The starting design was a 126-residue nanobody (VHH) set against a response regulator from Burkholderiaceae, possibly just one domain of that protein. All structures and binding effects described here were predicted by computation, and none was measured.

Target: MKSDWDGAHEAVVHGTDEPGEPTSASPRKRVLIADPDDAARRMLVNLVESLGYVAVAARSTEEALEAARLALPDAALIDIGAPMLEGLPAARCMREVAGQSAMLLIALTGWGQPQYREMALAAGYDVHLVKPVGVDQLGFLLSMTLA

Starting nanobody: QVQLVESGGGLVQPGGSLRLSCVASGFPPSEYTSLISGWFRQAPGKEREGLSRISYNASGVTSYSDSVKGRFTISRDNAKNTVYLQMNSLKPEDTAVYYCARLVKPLTRNDITDYWGQGTQVTVSS

Predicted starting complex, target first:
Amino acid sequence: MKSDWDGAHEAVVHGTDEPGEPTSASPRKRVLIADPDDAARRMLVNLVESLGYVAVAARSTEEALEAARLALPDAALIDIGAPMLEGLPAARCMREVAGQSAMLLIALTGWGQPQYREMALAAGYDVHLVKPVGVDQLGFLLSMTLA
Amino acid sequence: QVQLVESGGGLVQPGGSLRLSCVASGFPPSEYTSLISGWFRQAPGKEREGLSRISYNASGVTSYSDSVKGRFTISRDNAKNTVYLQMNSLKPEDTAVYYCARLVKPLTRNDITDYWGQGTQVTVSS
């Protein structure tokens, strides 16, 4: 069983498997959520799904990295675990998994001190959000994922 | 007050180049942290399409849609509070109104806020 990224074919207008046009409408964007707190994770999944995205849940950064290797998300929301910040190094690993992909990386904390924002941005996250995350706030942010 | 103003649009022949600028004003750094700037476009009857973004994180990560990768380059000049889009090898299908947007965090709130420019027309026609 094989991915049909080789375009047969869905299609054959180019005659070869190369970076040609997709044969179908663009799939829904995927958002990975990594949060060890079951209730917080479920709430974020519901929020992401309510915005029209496919949510992929992970209970840890290790699980998130495995999920990203299997199918690269368009965005990842990662609880970085203030004050210990055990999720902070995950940015580097996620960027390595993403390669040249334009994956949007969002750090989450329950704590809003400015140093956490600065540390998250320095570690390679694009944005830092303080929980609870609002639907309008997240909706606009996720609209900046690129097709 | 807070404004983003695009400039640099116009009429160009296929294969030509344009450089768009997005100047931000009224963003006092004591009140806002910039997070991401991006360029979008919208052709008549089509949905708005994201083209490129640049992060204000330490790495300054840039990102491009497949439709413009290799032809367009986003950059920023923090001293001038300006974001640029260099557009090369332009094609008729690049004809659209181009918008810049900036995502910021007000320092006194935990929400994020987006600002948009008014748009600048780019027309690629022989």

Numbering runs sequentially along each chain, with no antibody scheme. The binder's CDR2 supplied hydrogen bonds, from R53 to the target backbone and from S55 and N57 to target D126. In CDR1, L35 and I36 rested against target V127. CDR3 residues L103 and D114 and framework residue W116 gathered around target F140, while framework F40 met target M144.

The first mutant was R109G in CDR3, where the arginine had no steady contact with the target. The swap was predicted to be harmless but brought no gain, so the start remained the running best. Glycine found no steady partner either. Binder N57 lost its hydrogen bonds to target Y125 and D126 in this model, with no evident cost.

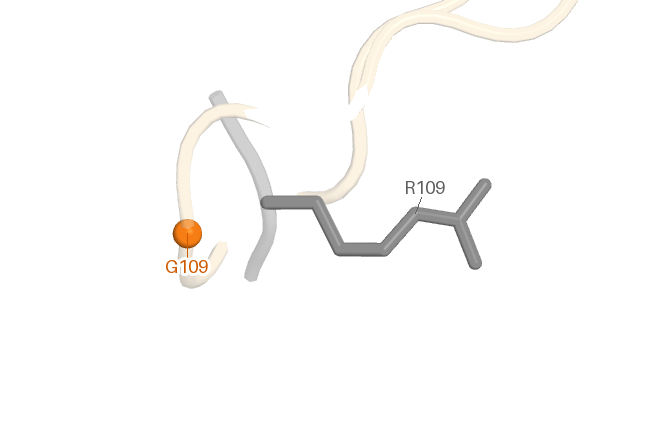
Close-up of R109G, with the old side chain gray and the new residue orange; target residues, blue in other close-ups, are too distant to be drawn. Throughout, dashed lines are the polar contacts of just the one model drawn; the text counts only contacts that most of the models share.

I36N/R53M changed two loops at once. Binder I36 had touched target V127 and M144, while R53 had hydrogen-bonded to the backbone of target A102 and M144 and leaned on L104. Predicted binding was weaker, and the pair was dropped. The mutant could not be placed reliably on the target, and this comparison could not divide the blame between the swaps.

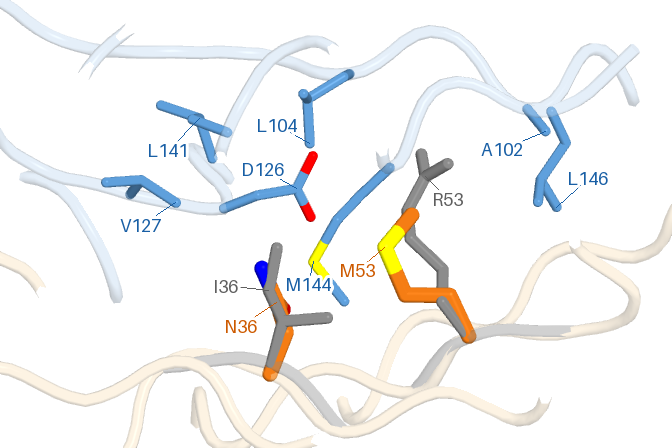
I36N/R53M laid onto the earlier pose, with target A102, L104, V127 and M144 among the residues drawn.

R53M was then made alone, replacing the same backbone-bonding arginine in CDR2. It scored far below the start and was discarded, again without a trustworthy pose. Methionine is long but cannot donate side-chain hydrogen bonds, so arginine's polar head probably mattered here. The contacts did not explain why the double mutant had suffered less.

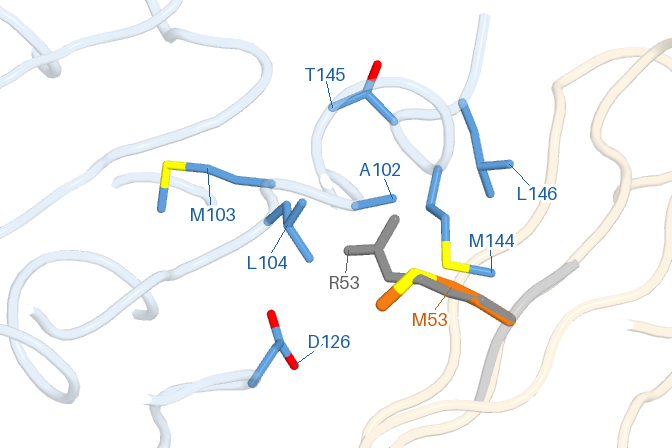
R53M laid onto the earlier pose, near target A102, L104, M144 and T145.

In S55E/N110L, the CDR2 serine had hydrogen-bonded to target D126, and the CDR3 asparagine had only grazed target V130. This mutant was expected to be a much weaker binder and was not kept. Its placement was uncertain. A longer, negatively charged side chain beside D126 was a plausible cause, although neither swap was tested alone.

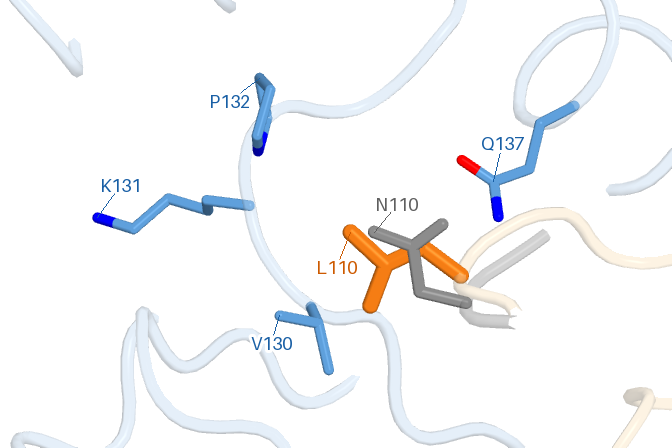
N110L from the double mutant, laid onto the earlier pose beside target V130, K131, P132 and Q137.

L107W replaced a CDR3 leucine that lightly brushed target R117. Predicted binding was about the same, and leucine stayed. Tryptophan made only glancing contact with target P114, R117 and E118, suggesting that the position was too peripheral for extra bulk to count.

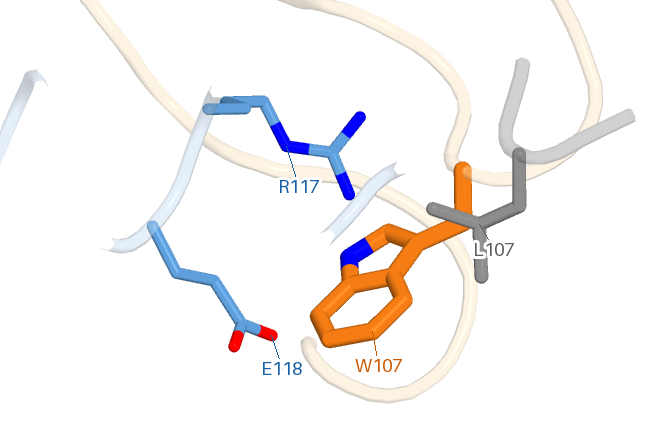
L107W beside target R117 and E118.

D114Y changed the CDR3 aspartate lying against target F140. The modelled interaction got stronger, and this mutant became the running best. Tyrosine touched the same phenylalanine, so the gain probably came from a better chemical match: an aromatic ring suits a nonpolar neighbour, whereas a carboxylate is costly to shield from water.

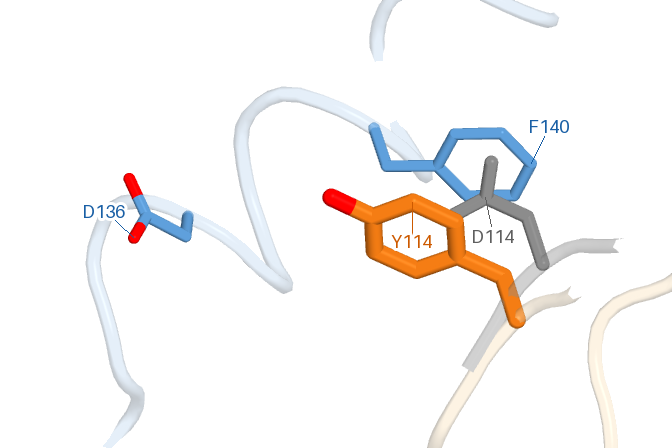
D114Y with target D136 and F140.

On that background came N57L in CDR2. The asparagine had hydrogen-bonded to target D126 and to the backbone of G124 and Y125. The swap was predicted to be very harmful and was rejected. No dependable pose emerged, but leucine is similar in size and cannot make those side-chain bonds, which pointed to the amide as the important feature.

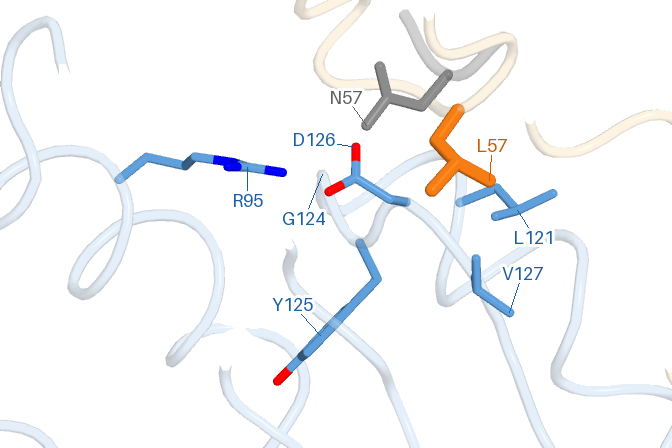
N57L laid onto the earlier pose, with target G124, Y125, D126 and their neighbours.

T33I/K105Q paired a CDR1 swap with one in CDR3. Binder T33 had lacked a steady partner, while K105 had sat against target R117, bringing two positive charges together. Predicted binding was stronger, and both swaps joined D114Y in the running best. I33 and Q105 each contacted R117. Elsewhere, binder R53 traded its contact with target L104 for one with T145, and binder I36 eased away from target M144. Relief of charge repulsion and new nonpolar contact from isoleucine were both plausible contributors, but their effects could not be separated.

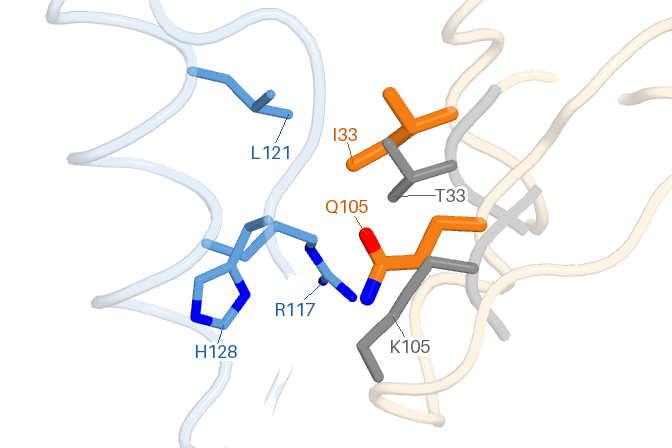
T33I/K105Q with target R117, L121 and H128.

I36Y altered a CDR1 isoleucine that by now only skimmed target L104, V127, L141 and M144. The mutant scored far below the running best and was set aside. Yet tyrosine pressed against target L104, D126 and T145 and hydrogen-bonded to D126. Binder L35 also gained contact with target V127, and binder N110 gained hydrogen bonds to target V130 and Q137. These contacts did not explain the loss, though the large ring may have crowded the region where CDR2 docked.

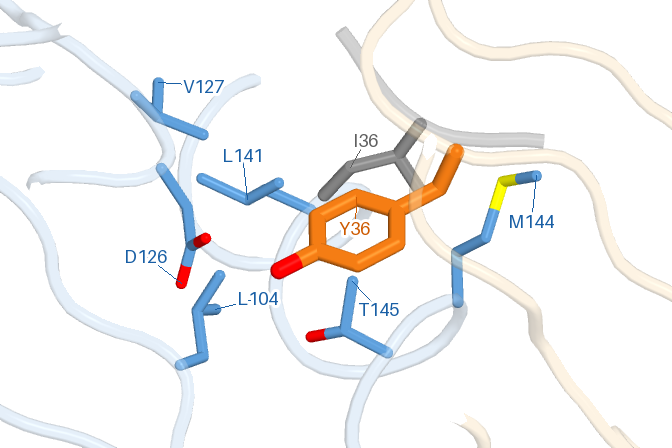
I36Y among target L104, D126, V127, L141, M144 and T145.

L103M exchanged a CDR3 leucine that was in faint contact with target V127 and L141. The modelled interaction was essentially unchanged, and the swap was not carried forward. Methionine settled against target F140 and L141, so either nonpolar side chain seemed adequate here.

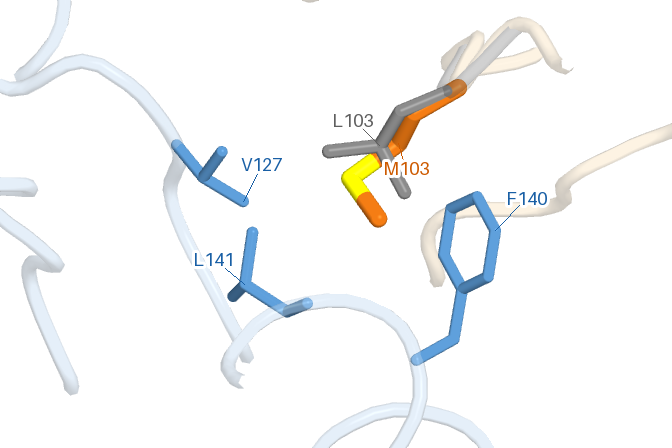
L103M with target V127, F140 and L141, the old binder laid onto the new pose.

Y114M returned to the CDR3 tyrosine resting on target F140. Predicted binding was weaker, so tyrosine stayed. Methionine kept the F140 contact and also reached target M144, but a flexible chain may have been a poor substitute for a flat, rigid ring.

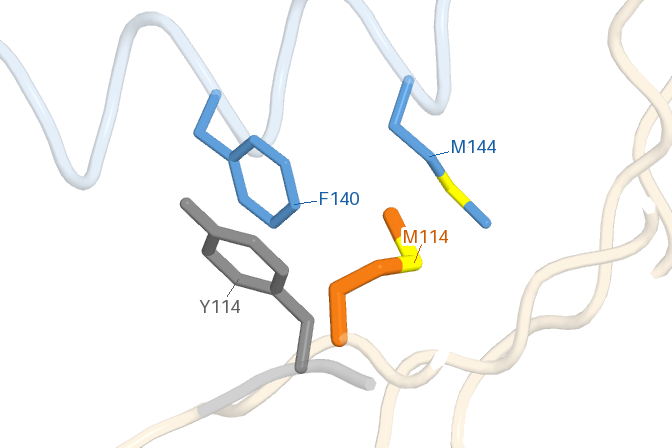
Y114M with target F140 and M144.

Y114L put a branched side chain in place of the same tyrosine next to target F140. It too was predicted to be harmful and was dropped. Leucine still touched F140, as aspartate, methionine and tyrosine all had. Tyrosine's advantage over the other three suggested that its ring, perhaps with its hydroxyl, offered something that hydrophobicity alone did not.

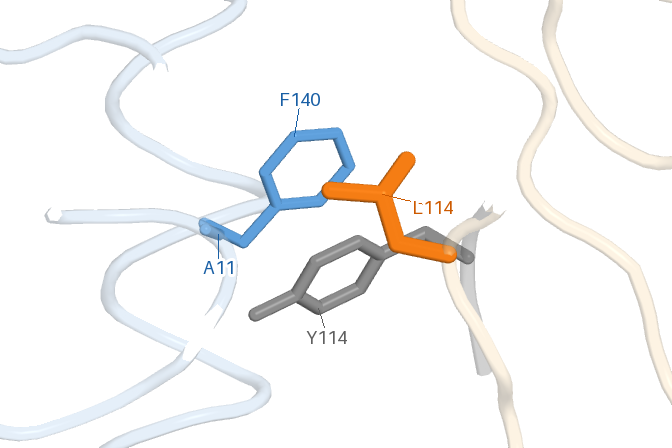
Y114L with target A11 and F140, the old binder laid onto the new pose.

I112N replaced a CDR3 isoleucine that had lain against target L129 and Q137. It scored about level with the running best, which was retained. Asparagine instead hydrogen-bonded to the backbone of target H128, while binder I36, A101 and L103 picked up contacts with target M144, F140 and V127, respectively. These gains may have offset the lost isoleucine contacts.

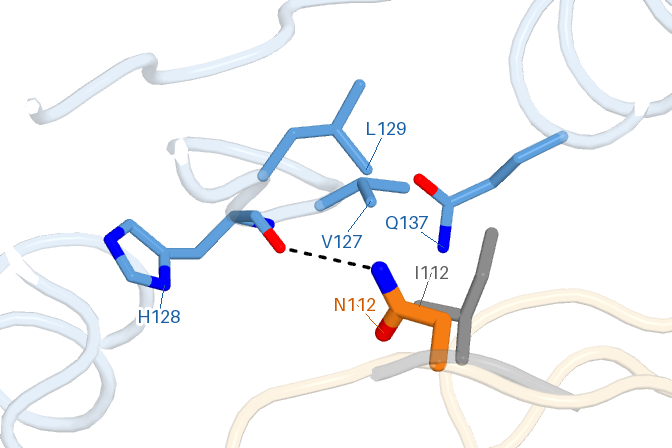
I112N with target V127, H128, L129 and Q137.

R109G was then tried on the T33I/K105Q/D114Y background, where the backbone of binder R109 hydrogen-bonded to target R117. This time the swap was predicted to be helpful, and the mutant became the running best. Glycine kept the backbone bond and the pose shifted. Binder L35, N57 and V61 gained contacts with target V127, G124 and R95, respectively, while binder I112 lost touch with target Q137. Removing a positive charge or freeing the backbone may have paid off only once this part of the loop engaged R117, which would fit the neutral result on the starting design.

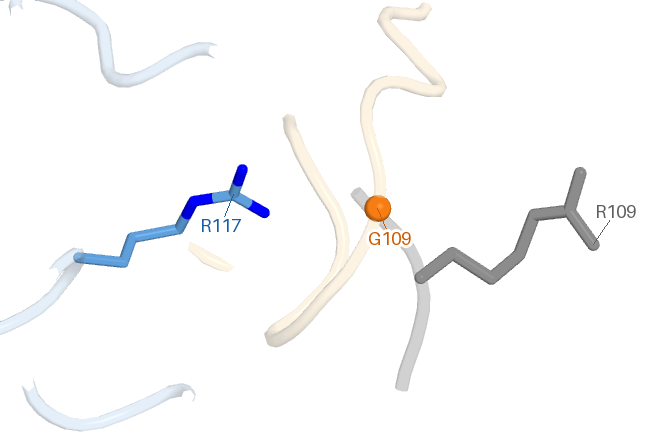
R109G beside target R117, the old binder laid onto the new pose.

I33L changed the branching of the CDR1 residue resting against target R117. Predicted binding held about steady, and isoleucine was kept. Leucine made the same contact, so the exact shape appeared to matter little.

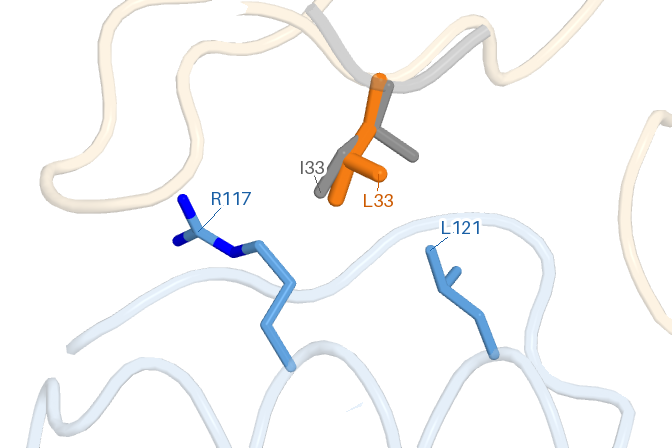
I33L with target R117 and L121.

The best design overall was T33I/K105Q/R109G/D114Y. It was expected to be a much stronger binder than the start, and its interface was modelled with confidence.

Final nanobody: QVQLVESGGGLVQPGGSLRLSCVASGFPPSEYISLISGWFRQAPGKEREGLSRISYNASGVTSYSDSVKGRFTISRDNAKNTVYLQMNSLKPEDTAVYYCARLVQPLTGNDITYYWGQGTQVTVSS

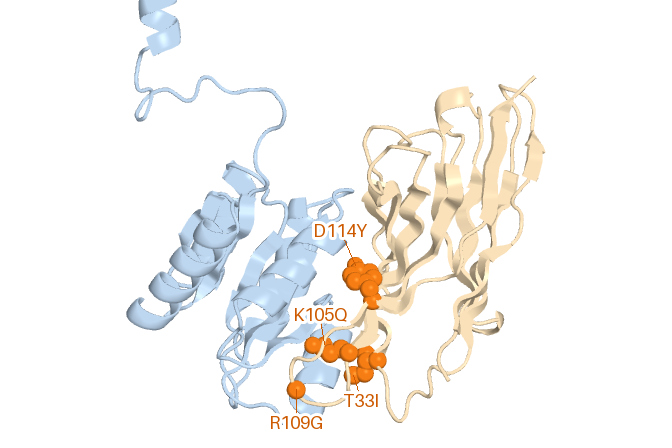
The whole final complex, with the target pale blue, the binder pale orange and the side chains that differ from the start shown as orange spheres.

Against this target, the predictions favored keeping the binder's polar CDR2 anchors. In the final model, R53 bonded to the backbone of target A102 and T145, S55 to target D126, and N57 to D126 and the backbone of G124 and Y125. Nonpolar replacements at binder positions 53 and 57 sharply weakened predicted binding. An acid at 55 was also suspect, though it was tested only in a pair.

On the target's nonpolar patch, the predictions favored tyrosine at binder position 114 over an acidic or aliphatic residue. It ended up against target F140 and M144 with a hydrogen bond to T145, while binder F40 and W116 also covered M144 and binder L35 met target L121 and V127. Binder position 36 did much better with isoleucine than with bulky tyrosine, whereas 103, 107 and 112 tolerated the swaps tried.

Around target R117, the favored binder had uncharged residues: isoleucine or leucine at 33 together with glutamine at 105 and, on that background, glycine at 109. The pattern suggested meeting this arginine with side-chain packing and backbone hydrogen bonds, and avoiding positive charge beside it.